# Reading an Interface Mutation by Mutation: A Nanobody Against a Bacterial PepSY Domain Protein

The target is a PepSY domain-containing protein from bacteria; the sequence shown may be only one domain of it. The binder is a nanobody, a single antibody domain that makes contact mainly through three loops, CDR1 to CDR3. Structures and outcomes alike are computed here: each result is a predicted change in binding, not a laboratory measurement. Residues are numbered sequentially along each chain, not by an antibody scheme.

Target sequence: MKAFRFFIVATLVSLSTASIADDDAKIEAAKQAAAETCMTEALERYDSATAISEARKYNKSGMRGYYVDFKVGKNNKKVRCIAQKNGKILITSK

Starting binder sequence: QVQLVESGGGLVQVGGSLRLSCVVSGSIDDILFIGWYRQAPGKRREMVADIDIYGDTYYAGSVKGRFTISRDNAKKTSYLQMNNVKPEDTGVYYCRLDSFDDYWGQGTQVTVSS

Co-folded model of the target and the binder:
């Protein structure tokens, strides 16, 4: 797993301009967390994975979370990952 | 192409039981969820029960302990067993399948008479 050693700026917080869009900043952070979790899960199952969408809200079946679609492996198979708010991950498998 | 056909709806007495079936036709291997939603007159469609790709089940609080969802993969069928039905269970019941796209059945009416 590569590292994204990232470097975030702790001030991501929505920042000072955040005065206006605190809810938007929380949503974006949640989307990013879901995308990262889903990428990790996809790479645990496939040699390569490329997200083909940003994370989108998933609010069905009595649960809330986000989903991301990927193309995985050498055949570019399409899979969907749902990262649920309670921590459960659903992902289609080959 | 994928189609969902519900059956088993009808009239049932308060406290009685009814079993709904949803048959999925077509080739579909990546079902994230298959389940049941309902809509009563004047209300929004709401989730009733669902079962995910790992076999875990989910229920609306109003039906927990009374309804049971299951699936038979060999028959490509989901079942909703409705026990101890109440007047508020009246509505059109829709089968829904989540497999990258949403697929919905045409609905089957359940009417609970007192």
């Amino acid at each position: 797993m590569k590292a994204f050693r990232f470097f975030i700026v702790a001030t991501l917080v929505s920042l000072s301009t955040a005065s206006i869009a605190d809810d938007d900043a929380k949503i974006e952070a949640a989307k990013q967390a879901a995308a990262e979790t889903c990428m990790t899960e996809a790479l645990e199952r496939y040699d390569s994975a490329t997200a083909i969408s940003e994370a989108r809200k998933y609010n069905k079946s009595g649960m809330r979370g986000y989903y991301v679609d990927f193309k995985v492996g050498k055949n570019n198979k399409k899979v969907r990952c749902i990262a649920q708010k309670n921590g459960k991950i659903l992902i289609t498998s080959k | 192409q994928v189609q969902l056909v519900e059956s088993g709806g009808g009239l049932v007495q308060v406290g009685g039981s009814l079993r709904l079936s949803c048959v999925v036709s077509g080739s579909i291997d990546d079902i994230l969820f298959i389940g049941w939603y309902r809509q009563a007159p004047g209300k929004r469609r709401e989730m009733v029960a669902d079962i995910d790709i790992y076999g875990d089940t989910y229920y609306a609080g109003s039906v927990k302990g009374r309804f049971t969802i299951s699936r038979d993969n060999a028959k490509k069928t989901s079942y909703l067993q409705m026990n101890n039905v109440k007047p508020e269970d009246t509505g059109v019941y829709y089968c829904r399948l989540d497999s990258f796209d949403d697929y919905w059945g045409q609905g089957t009416q359940v009417t609970v008479s007192s």

The site lies mostly on the target's strands and nearby loops. It is rich in positive charge (R45, K60, K77, K78, R80, K88), with greasy patches around M63, L90 and I91 and polar residues such as S61 and T92. In the starting model, the binder's D52 and D56 form salt bridges with the target's K88, and D102 forms one with K60. The binder's F33 packs against Y58, S61, M63 and L90, while F100 lies against K78, V79 and R80.

Each mutant below is built on the best design so far, which at first is the starting design.

## 1. F33L

This mutant carries one mutation in CDR1, F33L, and is predicted to be deleterious. F33 packs on the target's Y58, S61, M63 and L90. The model gives no reliable placement for L33, so its contacts cannot be compared. Leucine is still greasy but lacks the aromatic ring, which may weaken the packing. The starting design stays the best.

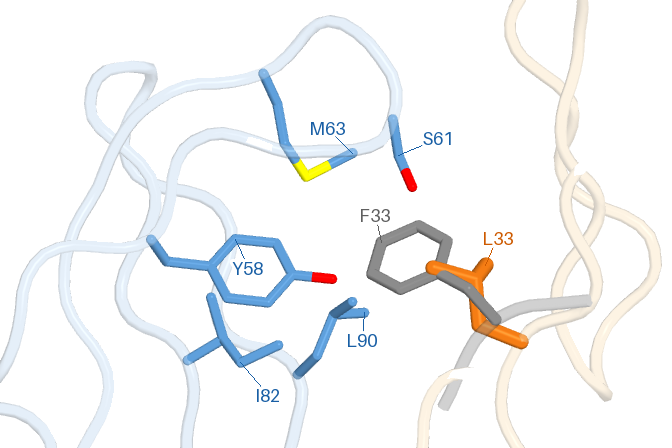
F33L modelled on the earlier pose, with the old side chain in gray, the new one in orange and the target's Y58, S61, M63, I82 and L90 in blue. Only one of the repeated predictions is pictured each time, with dashes for its possible hydrogen bonds; a bond that most other predictions lack is treated as absent in the text.

## 2. Y54W

The mutation is Y54W, in CDR2. It is strongly disfavored by the calculation. Y54 packs on the target's L90, and the position of W54 is not predicted with confidence. Tryptophan is aromatic too, but larger, so a plausible reading is that the extra bulk is poorly accommodated. Y54 is kept.

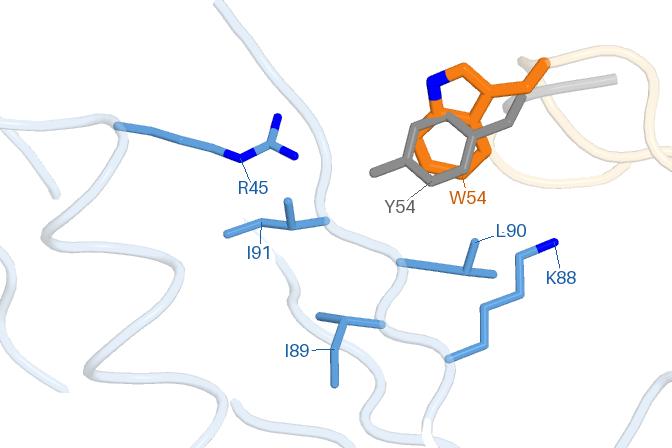
Y54W modelled on the earlier pose, near the target's R45, K88, I89, L90 and I91.

## 3. Y58H + D102Q

Two mutations come together, Y58H in CDR2 and D102Q in CDR3, and the pair is predicted to be deleterious. Y58 packs on the target's M63 and hydrogen-bonds to K88; D102 forms a salt bridge with K60. Neither replacement has a trustworthy modelled position. Glutamine is uncharged and cannot keep the salt bridge, which may contribute, but the two effects are not separated. Neither mutation is carried forward.

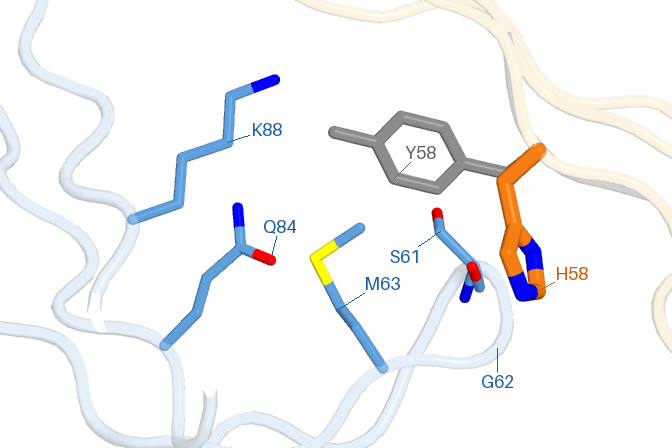
Y58H modelled on the earlier pose, near the target's S61, G62, M63, Q84 and K88.

## 4. F33L + Y58F

F33L returns, now joined by Y58F. The calculation disfavors this mutant as well. F33 packs on the target's Y58, S61, M63 and L90, while the binder's own Y58 touches M63 and hydrogen-bonds to K88. The new contacts remain uncertain. Phenylalanine lacks tyrosine's hydroxyl, so a lost hydrogen bond is one possible cost, though F33L alone is already unfavorable. The best design so far is unchanged.

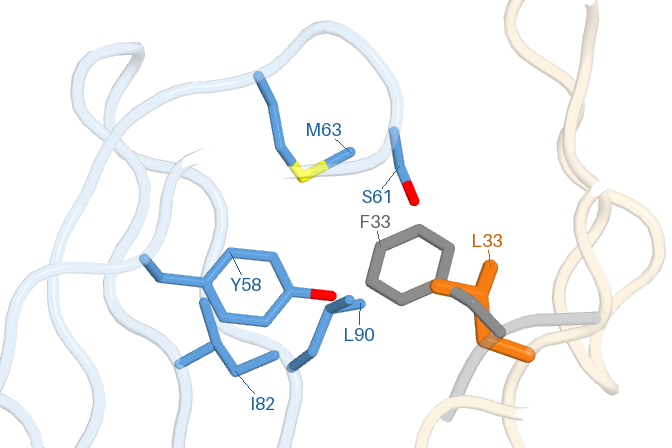
F33L, from the double mutant, modelled on the earlier pose near the target's Y58, S61, M63, I82 and L90.

## 5. D52S

D52S, in CDR2, is predicted to be deleterious. D52 forms a salt bridge with the target's K88 and also packs on L90. S52 cannot be placed dependably, but serine carries no charge, so the loss of attraction to the lysine is a likely reason. D52 stays.

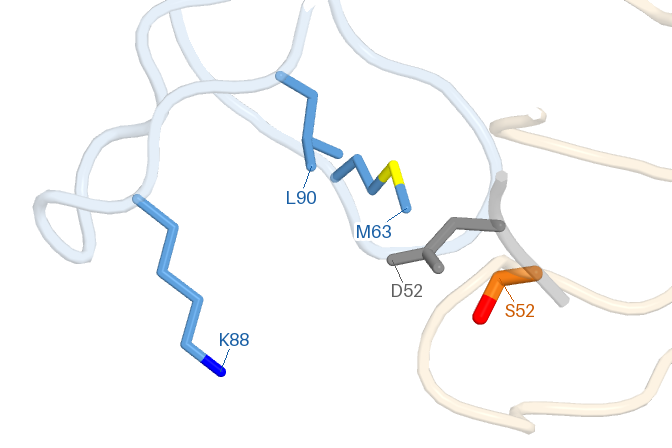
D52S, with the target's M63, K88 and L90.

## 6. F33I + D102E

This mutant combines F33I in CDR1 with D102E in CDR3. Together they are predicted to be beneficial, and both are carried forward. I33 keeps the packing on the target's M63 and L90 but not that on Y58 and S61. E102, still acidic, preserves the salt bridge with K60. Elsewhere, the binder's L32 gains contact with I91, and F100 gains D69 while losing its packing on R80. These mixed changes do not explain the gain clearly, and neither mutation can be given the credit.

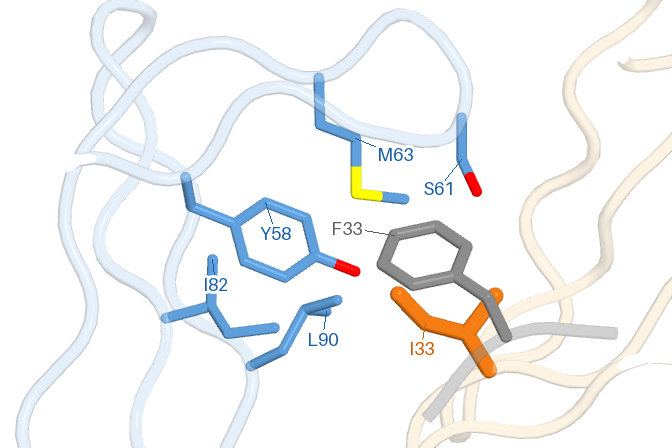
F33I, with the target's Y58, S61, M63, I82 and L90.

## 7. D50E + Y58W

Both mutations, D50E and Y58W, fall in CDR2. The mutant is predicted to be strongly deleterious. D50 packs on and hydrogen-bonds to the target's S61; Y58 packs on M63 and hydrogen-bonds to K88. No firm contacts can be assigned to the replacements. Both new side chains are larger, so crowding is possible, but the pair does not show which one matters. The design with I33 and E102 remains the best.

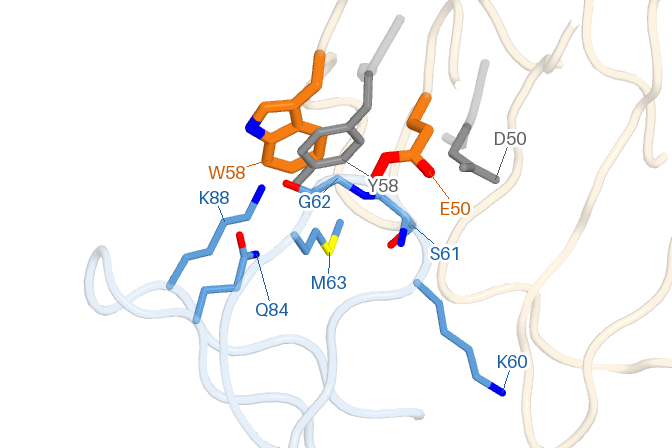
D50E and Y58W, with the target's K60, S61, G62, M63, Q84 and K88.

## 8. D29E

D29E is a single mutation in CDR1, and the calculation strongly disfavors it. In the best design so far, D29 forms a salt bridge with the target's K77. Where E29 sits is unclear. Glutamate has the same charge and a longer side chain, so length, rather than charge alone, seems to matter here. D29 is retained.

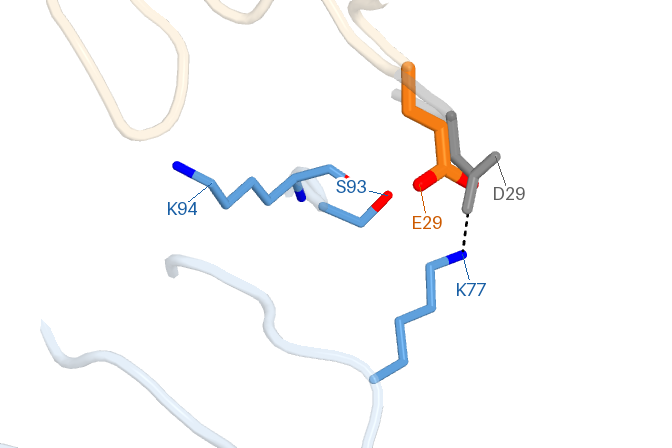
D29E, with the target's K77, S93 and K94.

## 9. D50L + Y54D

In CDR2, D50L is paired with Y54D. The mutant is predicted to be deleterious. Here the new contacts are visible: L50 packs on the target's M63 in place of D50's contacts with S61, and D54 forms a salt bridge with K88 in place of Y54's hydrogen bond to R45 and packing on L90. The binder's Y58 also loses its hydrogen bond to K88. The new salt bridge apparently does not repay the combined losses. Neither mutation is kept.

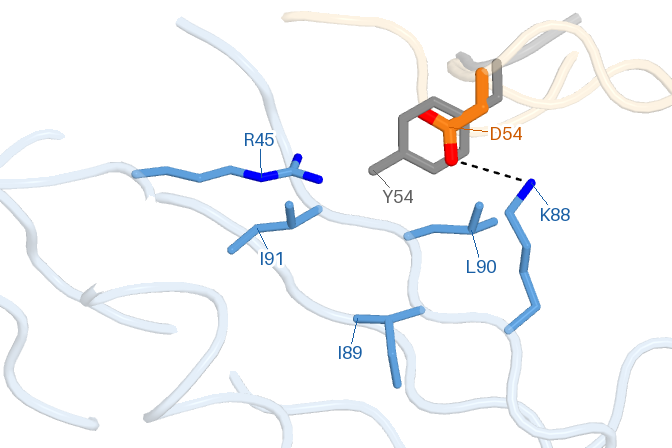
Y54D, with the target's R45, K88, I89, L90 and I91.

## 10. F100E

F100E, in CDR3, is predicted to be strongly deleterious. F100 packs on the target's D69, K78 and V79, and the modelled position of E100 is not reliable. The mutation swaps a greasy ring for a negative charge close to D69, which is probably unfavorable even with K78 nearby. F100 stays in the best design so far.

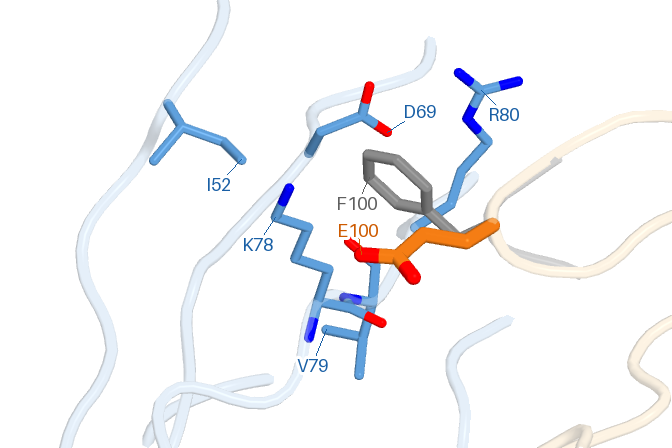
F100E modelled on the earlier pose, near the target's I52, D69, K78, V79 and R80.

## 11. I33N + F100L

One mutation is in CDR1, I33N, and one in CDR3, F100L. The calculation strongly disfavors the pair. I33 packs on the target's M63 and L90; F100 covers D69, K78 and V79. The model leaves both new side chains unresolved. Polar asparagine suits a greasy patch poorly, a possible factor, but the share due to F100L is unknown. Both original residues remain.

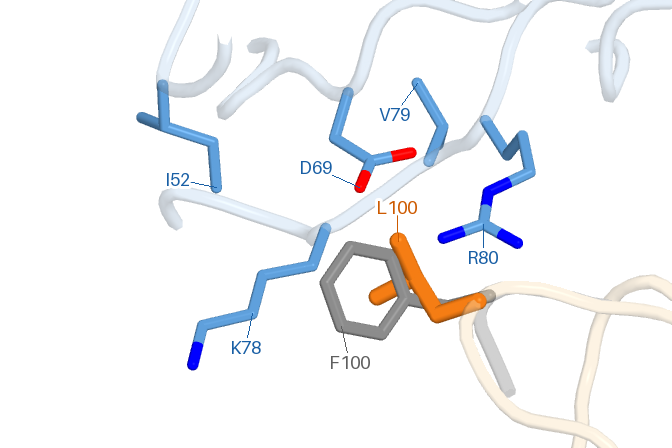
F100L modelled on the earlier pose, near the target's I52, D69, K78, V79 and R80.

## 12. I33L + F100E

I33L accompanies F100E, and the mutant is predicted to be strongly deleterious. I33 packs on the target's M63 and L90, F100 on D69, K78 and V79. Neither new contact set is dependable. F100E is strongly unfavorable by itself, so it may account for much of this result; the effect of I33L cannot be read separately. The best design so far does not change.

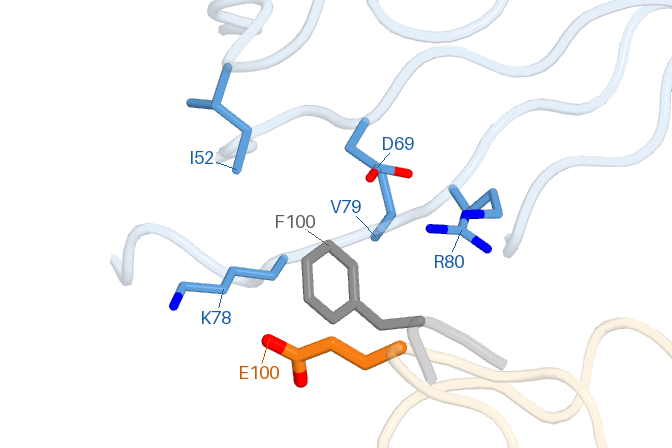
F100E, from the double mutant, modelled on the earlier pose near the target's I52, D69, K78, V79 and R80.

## 13. I53A + R96Y

The mutations are I53A in CDR2 and R96Y in CDR3. Together they are predicted to be strongly deleterious. I53 makes only slight contact with the target's I91 and T92. R96 hydrogen-bonds to S61 but also lies near K60, a like charge. Removing that repulsion might be expected to help, yet the pair fares badly, and without a settled model of the new residues the contacts do not say why. I53 and R96 are kept.

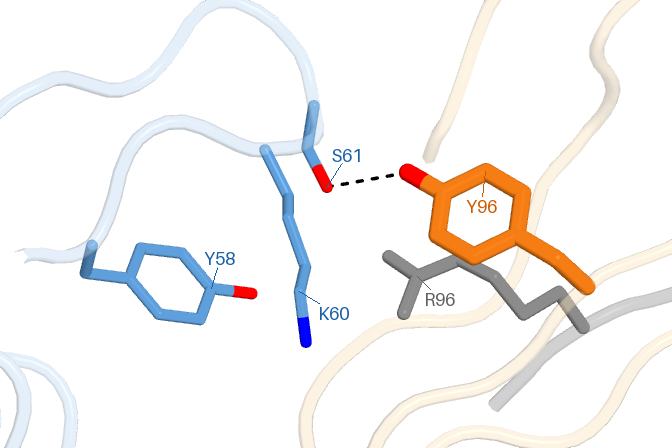
R96Y, with the target's Y58, K60 and S61.

## 14. L32M + Y58L

L32M in CDR1 is combined with Y58L in CDR2, and the calculation strongly disfavors the mutant. L32 packs on the target's R80, I91 and T92; Y58 packs on M63 and hydrogen-bonds to K88. The replacements have no well-defined positions. Leucine cannot make tyrosine's side-chain hydrogen bond, a plausible cost, although L32M may also contribute. Neither mutation is adopted.

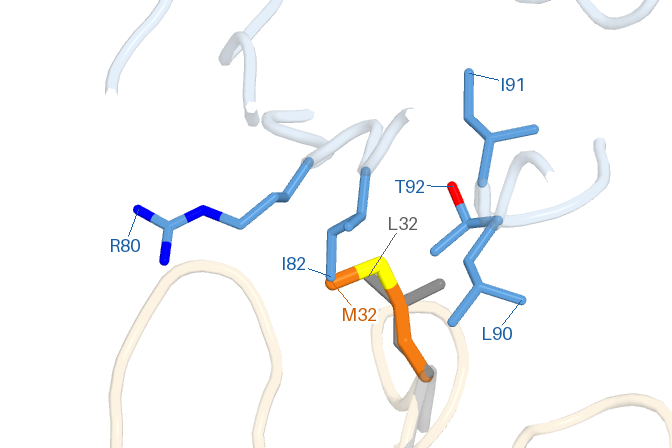
L32M modelled on the earlier pose, near the target's R80, I82, L90, I91 and T92.

## 15. D30G + R96G

Two glycines enter, D30G in CDR1 and R96G in CDR3. The mutant is predicted to be strongly deleterious. D30 forms a salt bridge with the target's K77 and packs on T92, while R96 hydrogen-bonds to S61 near K60. Glycine has no side chain to make such contacts, which probably explains part of the loss, but the mutations are not isolated. Both original residues stay.

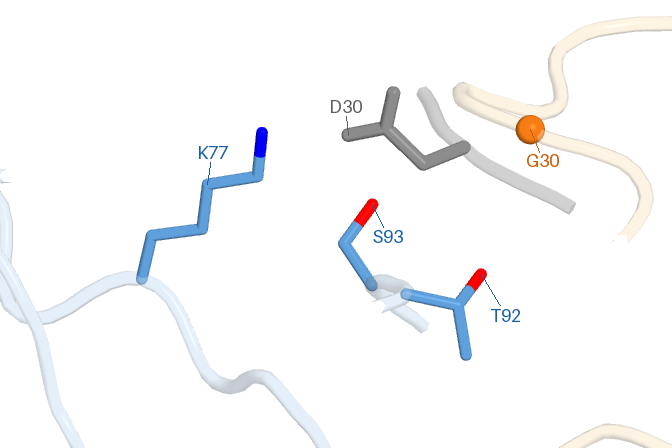
D30G, with the target's K77, T92 and S93.

## 16. I33Y + G55D

This mutant joins I33Y in CDR1 to G55D in CDR2 and is strongly disfavored by the calculation. I33 packs on the target's M63 and L90; G55 has no steady contact. The new arrangement is not modelled with confidence. Tyrosine is much bulkier than isoleucine and may fit poorly, though G55D could equally be responsible. The best design so far is retained.

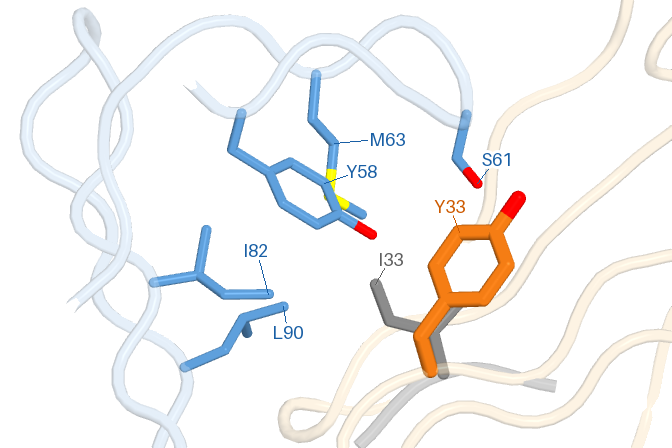
I33Y modelled on the earlier pose, near the target's Y58, S61, M63, I82 and L90.

## 17. F100W

F100W, a single CDR3 mutation, is predicted to be strongly deleterious. F100 packs on the target's D69, K78 and V79, whereas the placement of W100 is doubtful. Tryptophan keeps the aromatic character but adds size, so limited room is a reasonable inference. F100 remains.

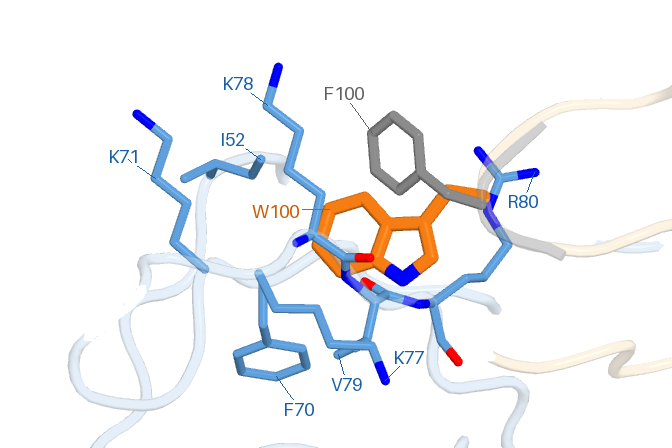
F100W modelled on the earlier pose, near the target's I52, F70, K71, K77, K78, V79 and R80.

## 18. S99Q

The mutation is S99Q, in CDR3. It is predicted to be strongly beneficial and is carried forward. S99 has only a slight contact with the target's R80; Q99 lightly touches both R80 and T92. Nearby, the binder's Y54 gains a hydrogen bond to the backbone of I89, and the backbone of F100 gains one to R80, while F100 loses its packing on V79. Glutamine's longer polar side chain may help, but these modest changes only partly explain so large a gain.

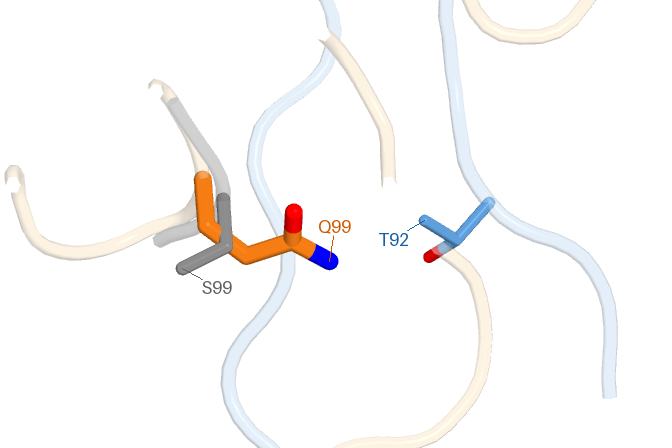
S99Q, with the target's T92.

## 19. Y54F + F100E

Y54F in CDR2 is tested with F100E in CDR3, and the pair is predicted to be strongly deleterious. Y54 packs on the target's K88 and L90 and hydrogen-bonds to R45 and the backbone of I89. F100 packs on D69 and K78, with a backbone hydrogen bond to R80. The new contacts are not reliably modelled. Phenylalanine lacks the hydroxyl needed for Y54's side-chain hydrogen bonds, but F100E is already harmful alone in an earlier background. Neither mutation is retained.

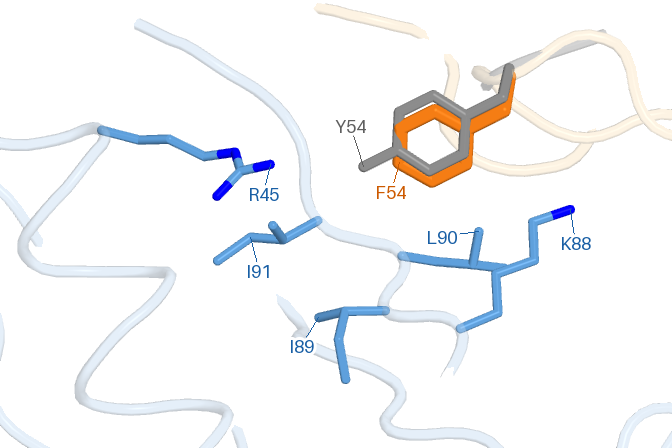
Y54F modelled on the earlier pose, near the target's R45, K88, I89, L90 and I91.

## The final design

The overall best is the S99Q mutant, which also carries F33I and D102E. It is predicted to bind far better than the starting design, and its interface is modelled with confidence.

Final binder sequence: QVQLVESGGGLVQVGGSLRLSCVVSGSIDDILIIGWYRQAPGKRREMVADIDIYGDTYYAGSVKGRFTISRDNAKKTSYLQMNNVKPEDTGVYYCRLDQFDEYWGQGTQVTVSS

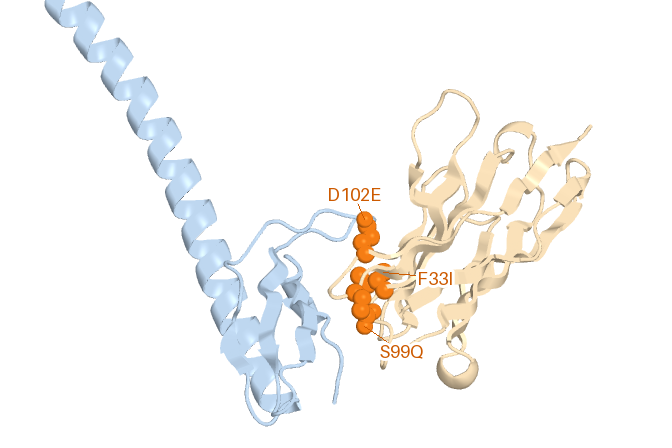
The whole final complex, with the target in pale blue, the binder in pale orange and the side chains that differ from the start as orange spheres.

## What this target wants from a binder

The predictions favor acidic side chains facing the target's lysines. D52 should stay acidic opposite K88, since serine is unfavorable there. D29, opposite K77, appears sensitive even to the longer glutamate. At position 102, glutamate keeps the salt bridge with K60 and belongs to a favorable pair, while uncharged glutamine belongs to an unfavorable one. D56 also pairs with K88 but is untested.

Position 100 wants phenylalanine: glutamate and tryptophan are each strongly unfavorable alone, and leucine fails in a pair. Position 54 favors tyrosine, which combines packing on L90 with hydrogen bonds. Tryptophan is harmful there alone; aspartate and phenylalanine fail only in combinations. Tyrosine at 58 also looks valuable, touching M63 and K88, but all its replacements were tested with partners.

At position 33, isoleucine against M63 and L90 is part of the best design, though its own contribution is not isolated. At position 99, glutamine is clearly favored over serine. D30, D50 and R96 are best left alone for now, as their changes appear only in unfavorable pairs.

What to avoid is losing negative charge near the lysines, adding bulk at 54 or 100, and assuming that a new salt bridge will pay for lost packing and hydrogen bonds.